Student: The target is a FAS1-like dehydratase domain-containing protein from Pseudomonadota, possibly just one domain of it.

Its sequence: MNATPTPAELSDAEVERFLAGMVGPAGRPERMAIEAGAARRMALALDNHDPVHYDREVALSRGYRGVVAPWPLLWLVYFTCNDPDVHHDFPFGKALVHGQDGYEFFEPMIVGDVVTMRMEIVEARLKHGKSGRLGQIVERRSFVNQYGQLCANLTTTLFRR

The starting minibinder: PEAIAKVILRFADDDDDDDDDDDAGFQEQQAALDAFENGDIEKLRKLMKPFRDVFNIPPKKKR

Computed backbone of the complex, before any changes:
């Protein structure tokens, strides 16, 4: 016989307190080098034949610092650097629902760059859905090159239930 | 700072009760990463097809 309440037994106020405590920087900053082979393979997969993704001389002639990685290469940074422990003690539910990704693009990632990803939870709110309570969590990840230039932001909306 | 482009990918909303879409976006992205790591370019191309028009964005305007 356990006196410890299950997640379903927590009041809305108790859940909201837990969610508020999640807000802020989370996970460890991680970094990844941008490699030419990875950039080339991603560009081929996107059927993107712009030579800036393949040919250094062309990229330099267009004013870039080198071969330009296609934007979705940031997924490799994201998935390599993901910290699985961020949601460890969520109070009511084991499902993680991917709601939305919002991308903002700035400076291109260039082959040879070392890109650092940082993450924070910027919002965590209790909501009431059709199937009961859920937590809406908004995560923001920044991708910054070795010169301190912002390459991208990724804002991910998740639901826990 | 001014973004040169913005992209939104929507997978589910907060009142979606159907489990078959709960982590579809993550699963598709993980499948693409797996194909990428395995060097399976044909599979990767198929998985990336929905993203071509959205992510084939010029990285920077020339002056």
């Amino acid at each position: 016989m356990n006196a410890t309440p299950t997640p379903a037994e927590l009041s809305d106020a108790e859940v909201e307190r837990f969610l508020a405590g999640m807000v802020g920087p989370a996970g460890r900053p991680e970094r990844m080098a941008i490699e030419a082979g990875a950039a080339r393979r991603m560009a081929l997969a996107l059927d993107n034949h712009d030579p800036v993704h393949y040919d250094r001389e062309v990229a330099l002639s267009r004013g870039y610092r080198g071969v330009v990685a296609p934007w979705p290469l940031l997924w490799l940074v994201y998935f390599t650097c993901n910290d699985p422990d961020v949601h460890h003690d969520f109070p009511f539910g084991k499902a993680l629902v991917h709601g939305q990704d919002g991308y903002e693009f700035f400076e291109p990632m260039i082959v040879g760059d070392v890109v650092t990803m940082r993450m924070e939870i910027v919002e965590a709110r209790l909501k009431h859905g059709k199937s009961g309570r859920l937590g809406q969590i908004v995560e923001r990840r920044s991708f910054v090159n070795q010169y301190g230039q912002l390459c991208a932001n990724l804002t991910t909306t998740l639901f826990r239930r | 700072p001014e973004a040169i482009a913005k992209v939104i990918l929507r997978f589910a909303d907060d009142d979606d009760d159907d489990d078959d879409d709960d982590d579809a976006g993550f699963q598709e992205q993980q499948a693409a990463l797996d194909a990428f790591e395995n060097g399976d370019i044909e599979k990767l191309r198929k998985l990336m097809k929905p993203f071509r028009d959205v992510f084939n964005i010029p990285p920077k305007k020339k002056r």

What is the site like?

Tutor: The binder's strand pairs with the target's strand from Gly99 to Phe105, while its two helices cover a largely hydrophobic surface including target Met42, Leu46, Trp75 and Phe79. All structures and binding outcomes here come from computation rather than measurement.

Student: What do F11W and G25L do together? Binder Phe11 lies along target His98 to Asp101, and Gly25 grazes His98.

Tutor: The pair is predicted to impair binding. Trp11 gains a hydrogen bond to target Asp101 and Leu25 meets His98, but binder Phe26 loses His98 and Leu158, and binder Gln29 loses its bond to Asp101. The added bulk may displace these neighbors.

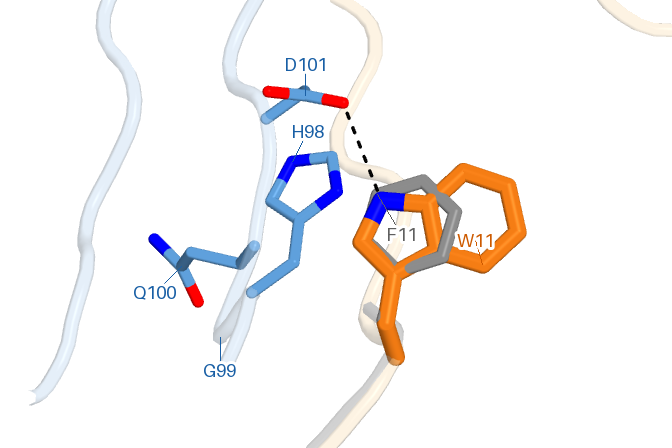
F11W beside target His98 to Asp101, with the old side chain gray, the new one orange and target residues blue. The close-ups each come from a single predicted structure, whose polar contacts are dashed; some don't hold up in repeat predictions, and the text doesn't count them.

Student: And A3W with F26M? Binder Ala3 touches target Glu104 and Phe106, while Phe26 rests against Leu96, His98 and Leu158.

Tutor: This variant ranks worse. Trp3 finds no new partners, and Met26 only brushes target His98. Losing the ring's packing is a plausible cause, though neither mutation is tested alone.

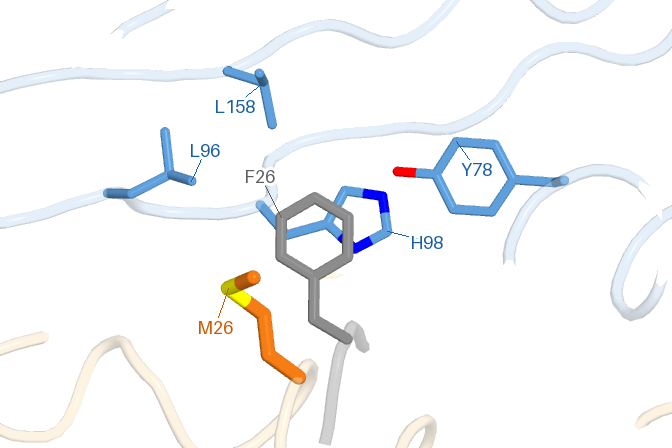
F26M with target Tyr78, Leu96, His98 and Leu158.

Student: D22R reverses a charge. Binder Asp22 touches target Val97, bonds to His98 through the backbone and forms a salt bridge with Arg161.

Tutor: It is predicted to be neutral. Arg22 sits near the like charge of target Arg161, but keeps the backbone bond and adds contact with Ala95, which may compensate.

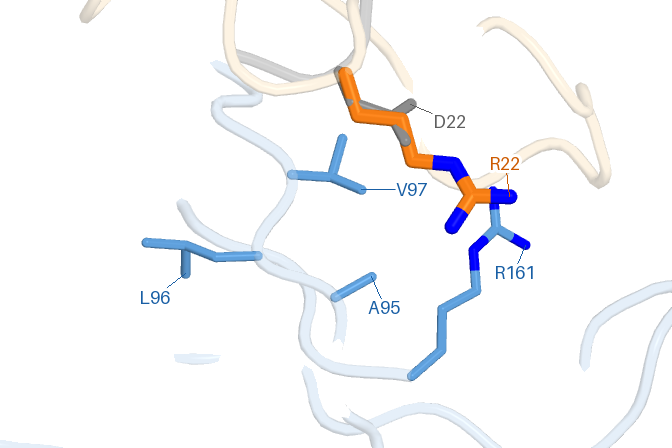
D22R with target Ala95, Leu96, Val97 and Arg161.

Student: What about Q30R, where binder Gln30 leans on target Phe79?

Tutor: That is predicted to improve binding and becomes the reference. Arg30 still contacts Phe79, and binder Phe26 now reaches it too, while leaving Leu96. Arginine's flat, charged end may suit the aromatic ring.

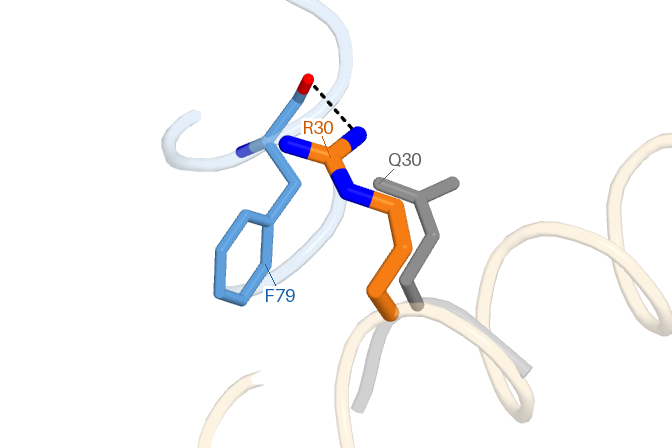
Q30R beside target Phe79.

Student: Does R63H matter? Binder Arg63 has no lasting contact with the target.

Tutor: The ranking stays about level. His63 finds no steady partner either, so we keep arginine.

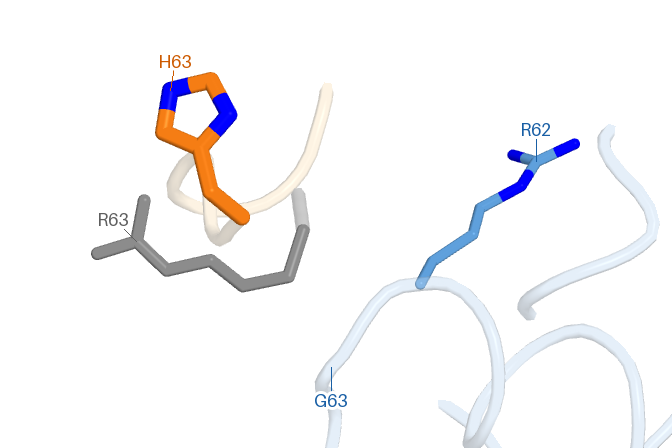
R63H with target Arg62 and Gly63.

Student: How does L9M fare? Binder Leu9 pairs its backbone with target Asp101 and touches Tyr103.

Tutor: No real change is predicted. Met9 loses Tyr103 but keeps the backbone bond, which may be what counts here.

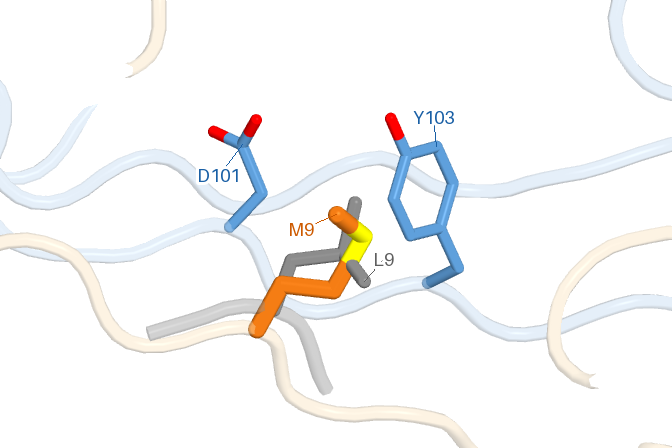
L9M with target Asp101 and Tyr103.

Student: D14E lengthens binder Asp14, which contacts target Phe159 and forms a salt bridge with Lys127.

Tutor: It ranks about the same. Glu14 keeps both, reaches target Leu134 and bonds to Arg161 through its backbone. Binder Asp17 loses a bond to target Ser131, perhaps offsetting those gains.

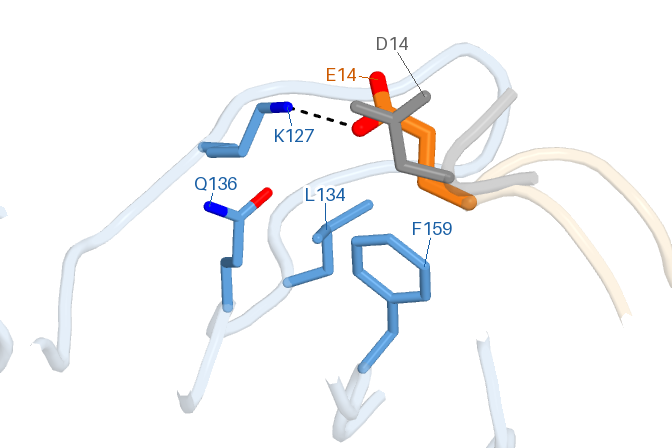
D14E with target Lys127, Leu134, Gln136 and Phe159.

Student: And L33V? Binder Leu33 sits against target Trp75, Leu76 and Phe79.

Tutor: The mutation is computed to be favorable, so it joins the reference. Val33 keeps all three partners, and binder Phe26 gains target Tyr78. A shorter side chain may let the helix settle more comfortably.

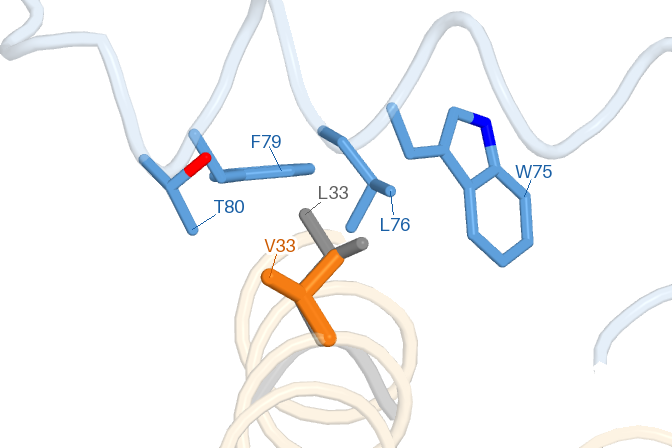
L33V with target Trp75, Leu76, Phe79 and Thr80.

Student: Suppose V33L is combined with M48T. Binder Val33 covers that same patch, and Met48 reaches target Met42, Ala45, Leu46, Pro72 and Trp75.

Tutor: Together they are predicted to destabilize the complex severely. Leu33 misses target Trp75, and Thr48 retains only Leu46. Leucine already ranks below valine, but a drop this large suggests that short, polar threonine also leaves a hydrophobic hollow unfilled.

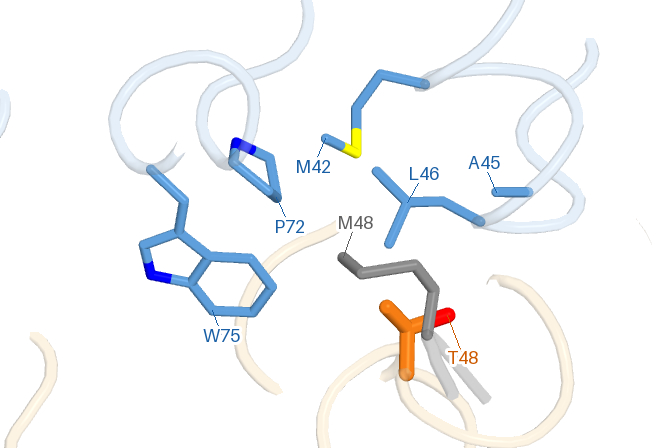
M48T with target Met42, Ala45, Leu46, Pro72 and Trp75.

Student: F11Y adds a hydroxyl to the binder ring lying along target His98 to Asp101.

Tutor: The predicted effect is neutral. Tyr11 keeps the same contacts, and its hydroxyl appears to contribute little.

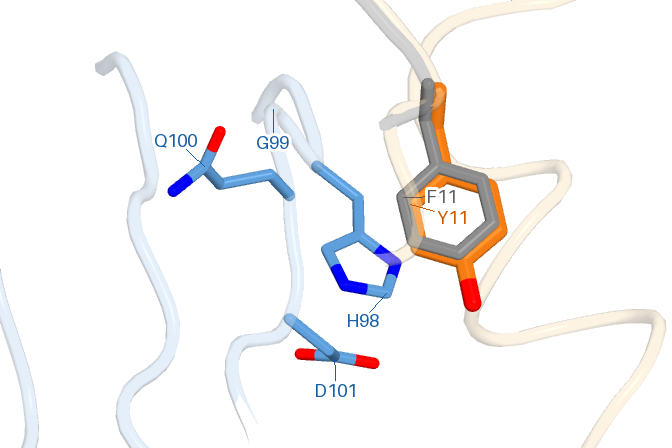
F11Y along target His98 to Asp101.

Student: What of D14P with I41V? Binder Asp14 contacts target Lys127 and Phe159, and binder Ile41 touches target Arg41.

Tutor: This pair is predicted to be beneficial, and both mutations carry forward. Pro14 gives up the salt bridge, nestles against target Val97, Leu134 and Phe159, and bonds to Arg161 through its backbone. Val41 has no steady contact. Proline may stiffen the loop against a nonpolar patch, but the two effects cannot be separated.

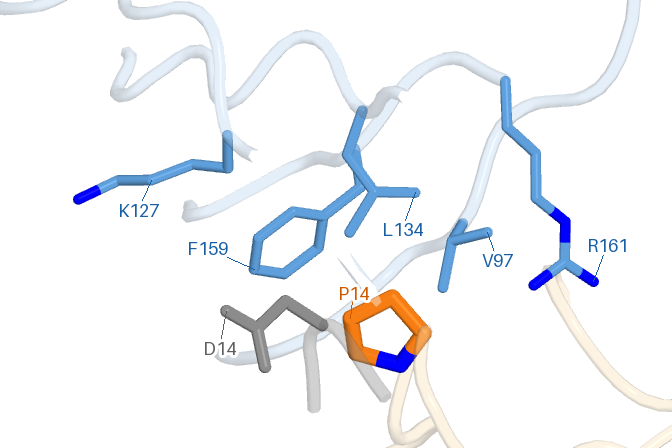
D14P with target Val97, Lys127, Leu134, Phe159 and Arg161.

Student: How about P59F? Binder Pro59 touches target Val52 and Tyr64.

Tutor: It is predicted to stabilize the complex, giving a new reference. Phe59 keeps both and adds target His53, Val68, Trp71 and Pro108, plus a backbone bond to Arg62. Binder Lys61 and Lys62 also engage that arginine. The ring probably fills a pocket and anchors the tail.

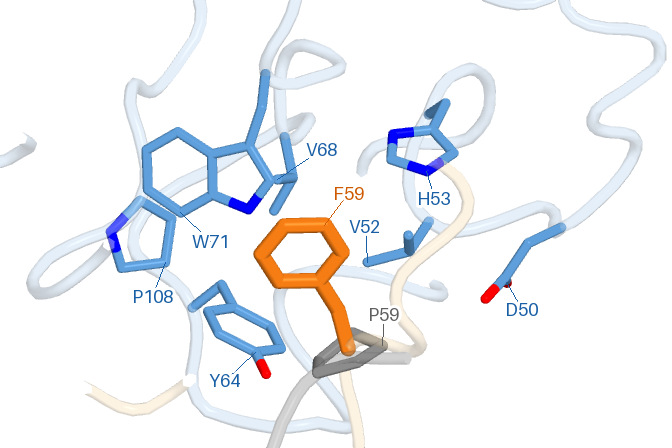
P59F with target Asp50, Val52, His53, Tyr64, Val68, Trp71 and Pro108.

Student: I8H alters binder Ile8, which rests on target Gln100.

Tutor: The variant ranks alongside the reference. His8 adds a hydrogen bond to Gln100 while binder Arg10 loses contact with it, possibly an even trade.

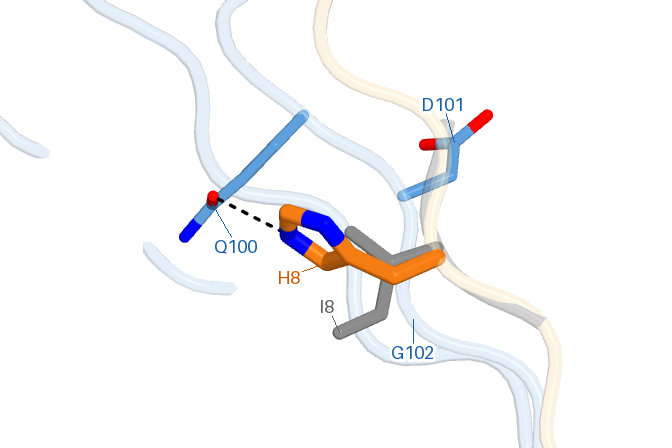
I8H with target Gln100, Asp101 and Gly102.

Student: And K62R? Binder Lys62 pairs its backbone with target Arg62, touches Gly63 and Tyr64, and forms a salt bridge with Glu107.

Tutor: Predicted binding is essentially unchanged. Arginine reproduces those contacts, so either positive side chain seems to serve.

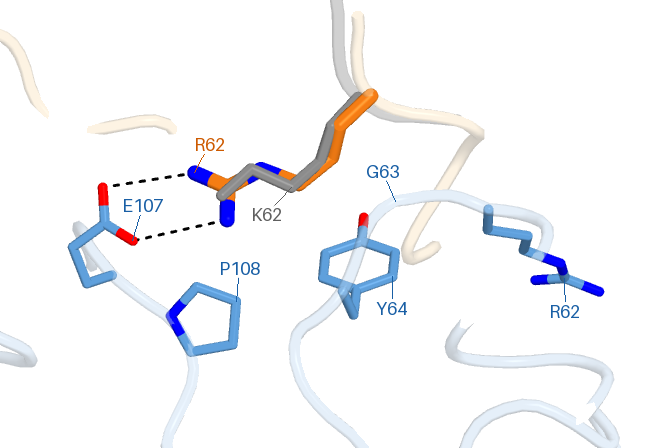
K62R with target Arg62, Gly63, Tyr64, Glu107 and Pro108.

Student: What does D22R do in the current reference, where binder Asp22 still meets target Val97, His98 and Arg161?

Tutor: Again it is computed to be neutral. Arg22 lies against target Arg161 despite their like charges and keeps the backbone bond, suggesting the salt bridge is dispensable.

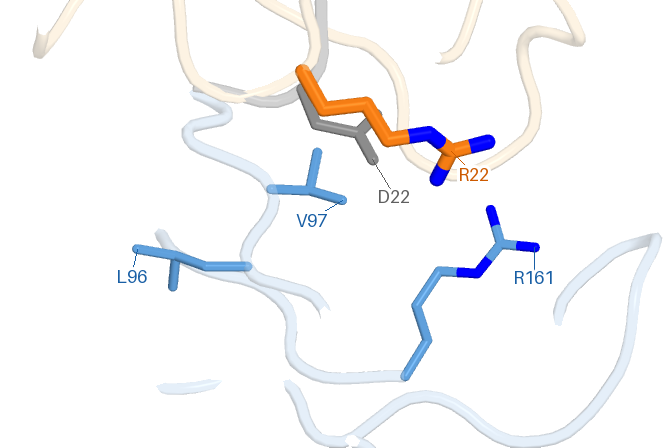
D22R with target Leu96, Val97 and Arg161.

Student: And K6R, where binder Lys6 touches target Glu104?

Tutor: It ranks neither better nor worse. Arg6 forms a salt bridge with Glu104, but competition from water may leave little net gain.

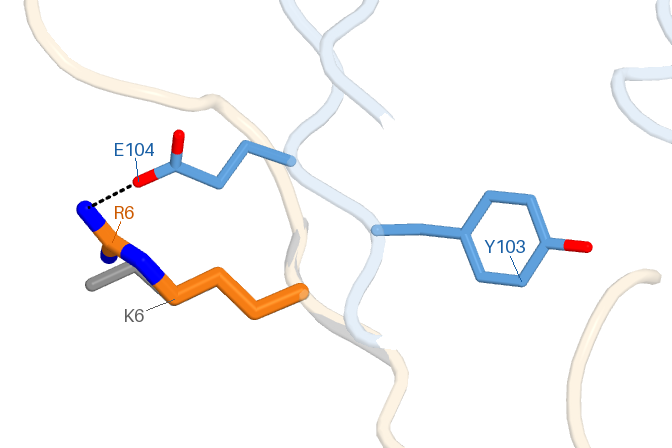
K6R with target Tyr103 and Glu104.

Student: Which design comes out best overall?

Tutor: The one carrying D14P, Q30R, L33V, I41V and P59F. It ranks far better than the start, and its interface is predicted with confidence.

Its sequence: PEAIAKVILRFADPDDDDDDDDDAGFQEQRAAVDAFENGDVEKLRKLMKPFRDVFNIPFKKKR

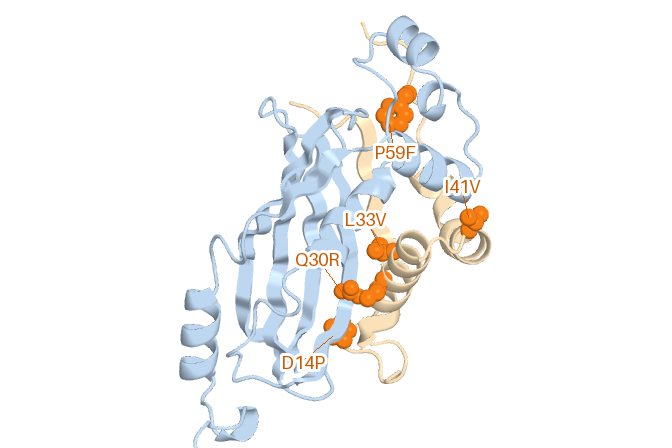
The final complex, with the target pale blue, the binder pale orange and side chains that differ from the start as orange spheres.

Student: So what does this target want from a binder?

Tutor: The predictions favor a strand paired along target His98 to Phe105, with hydrophobic packing beside it. On the binder, they favor phenylalanine at 59 for the pocket by target Tyr64 and Trp71, compact valine at 33, and arginine at 30 against target Phe79. Long, nonpolar Met48 and aromatic Phe26 look worth keeping, and Pro14 with Val41 is favored as a pair. Binder Phe36 and Phe55 also pack broadly, though neither is varied.

Binder positions 6, 8, 9, 22, 62 and 63 tolerate the replacements tried, and an extra salt bridge or hydrogen bond alone brings no predicted gain. The combinations to avoid are those that add bulk at both 11 and 25, or strip packing from 26 or 48.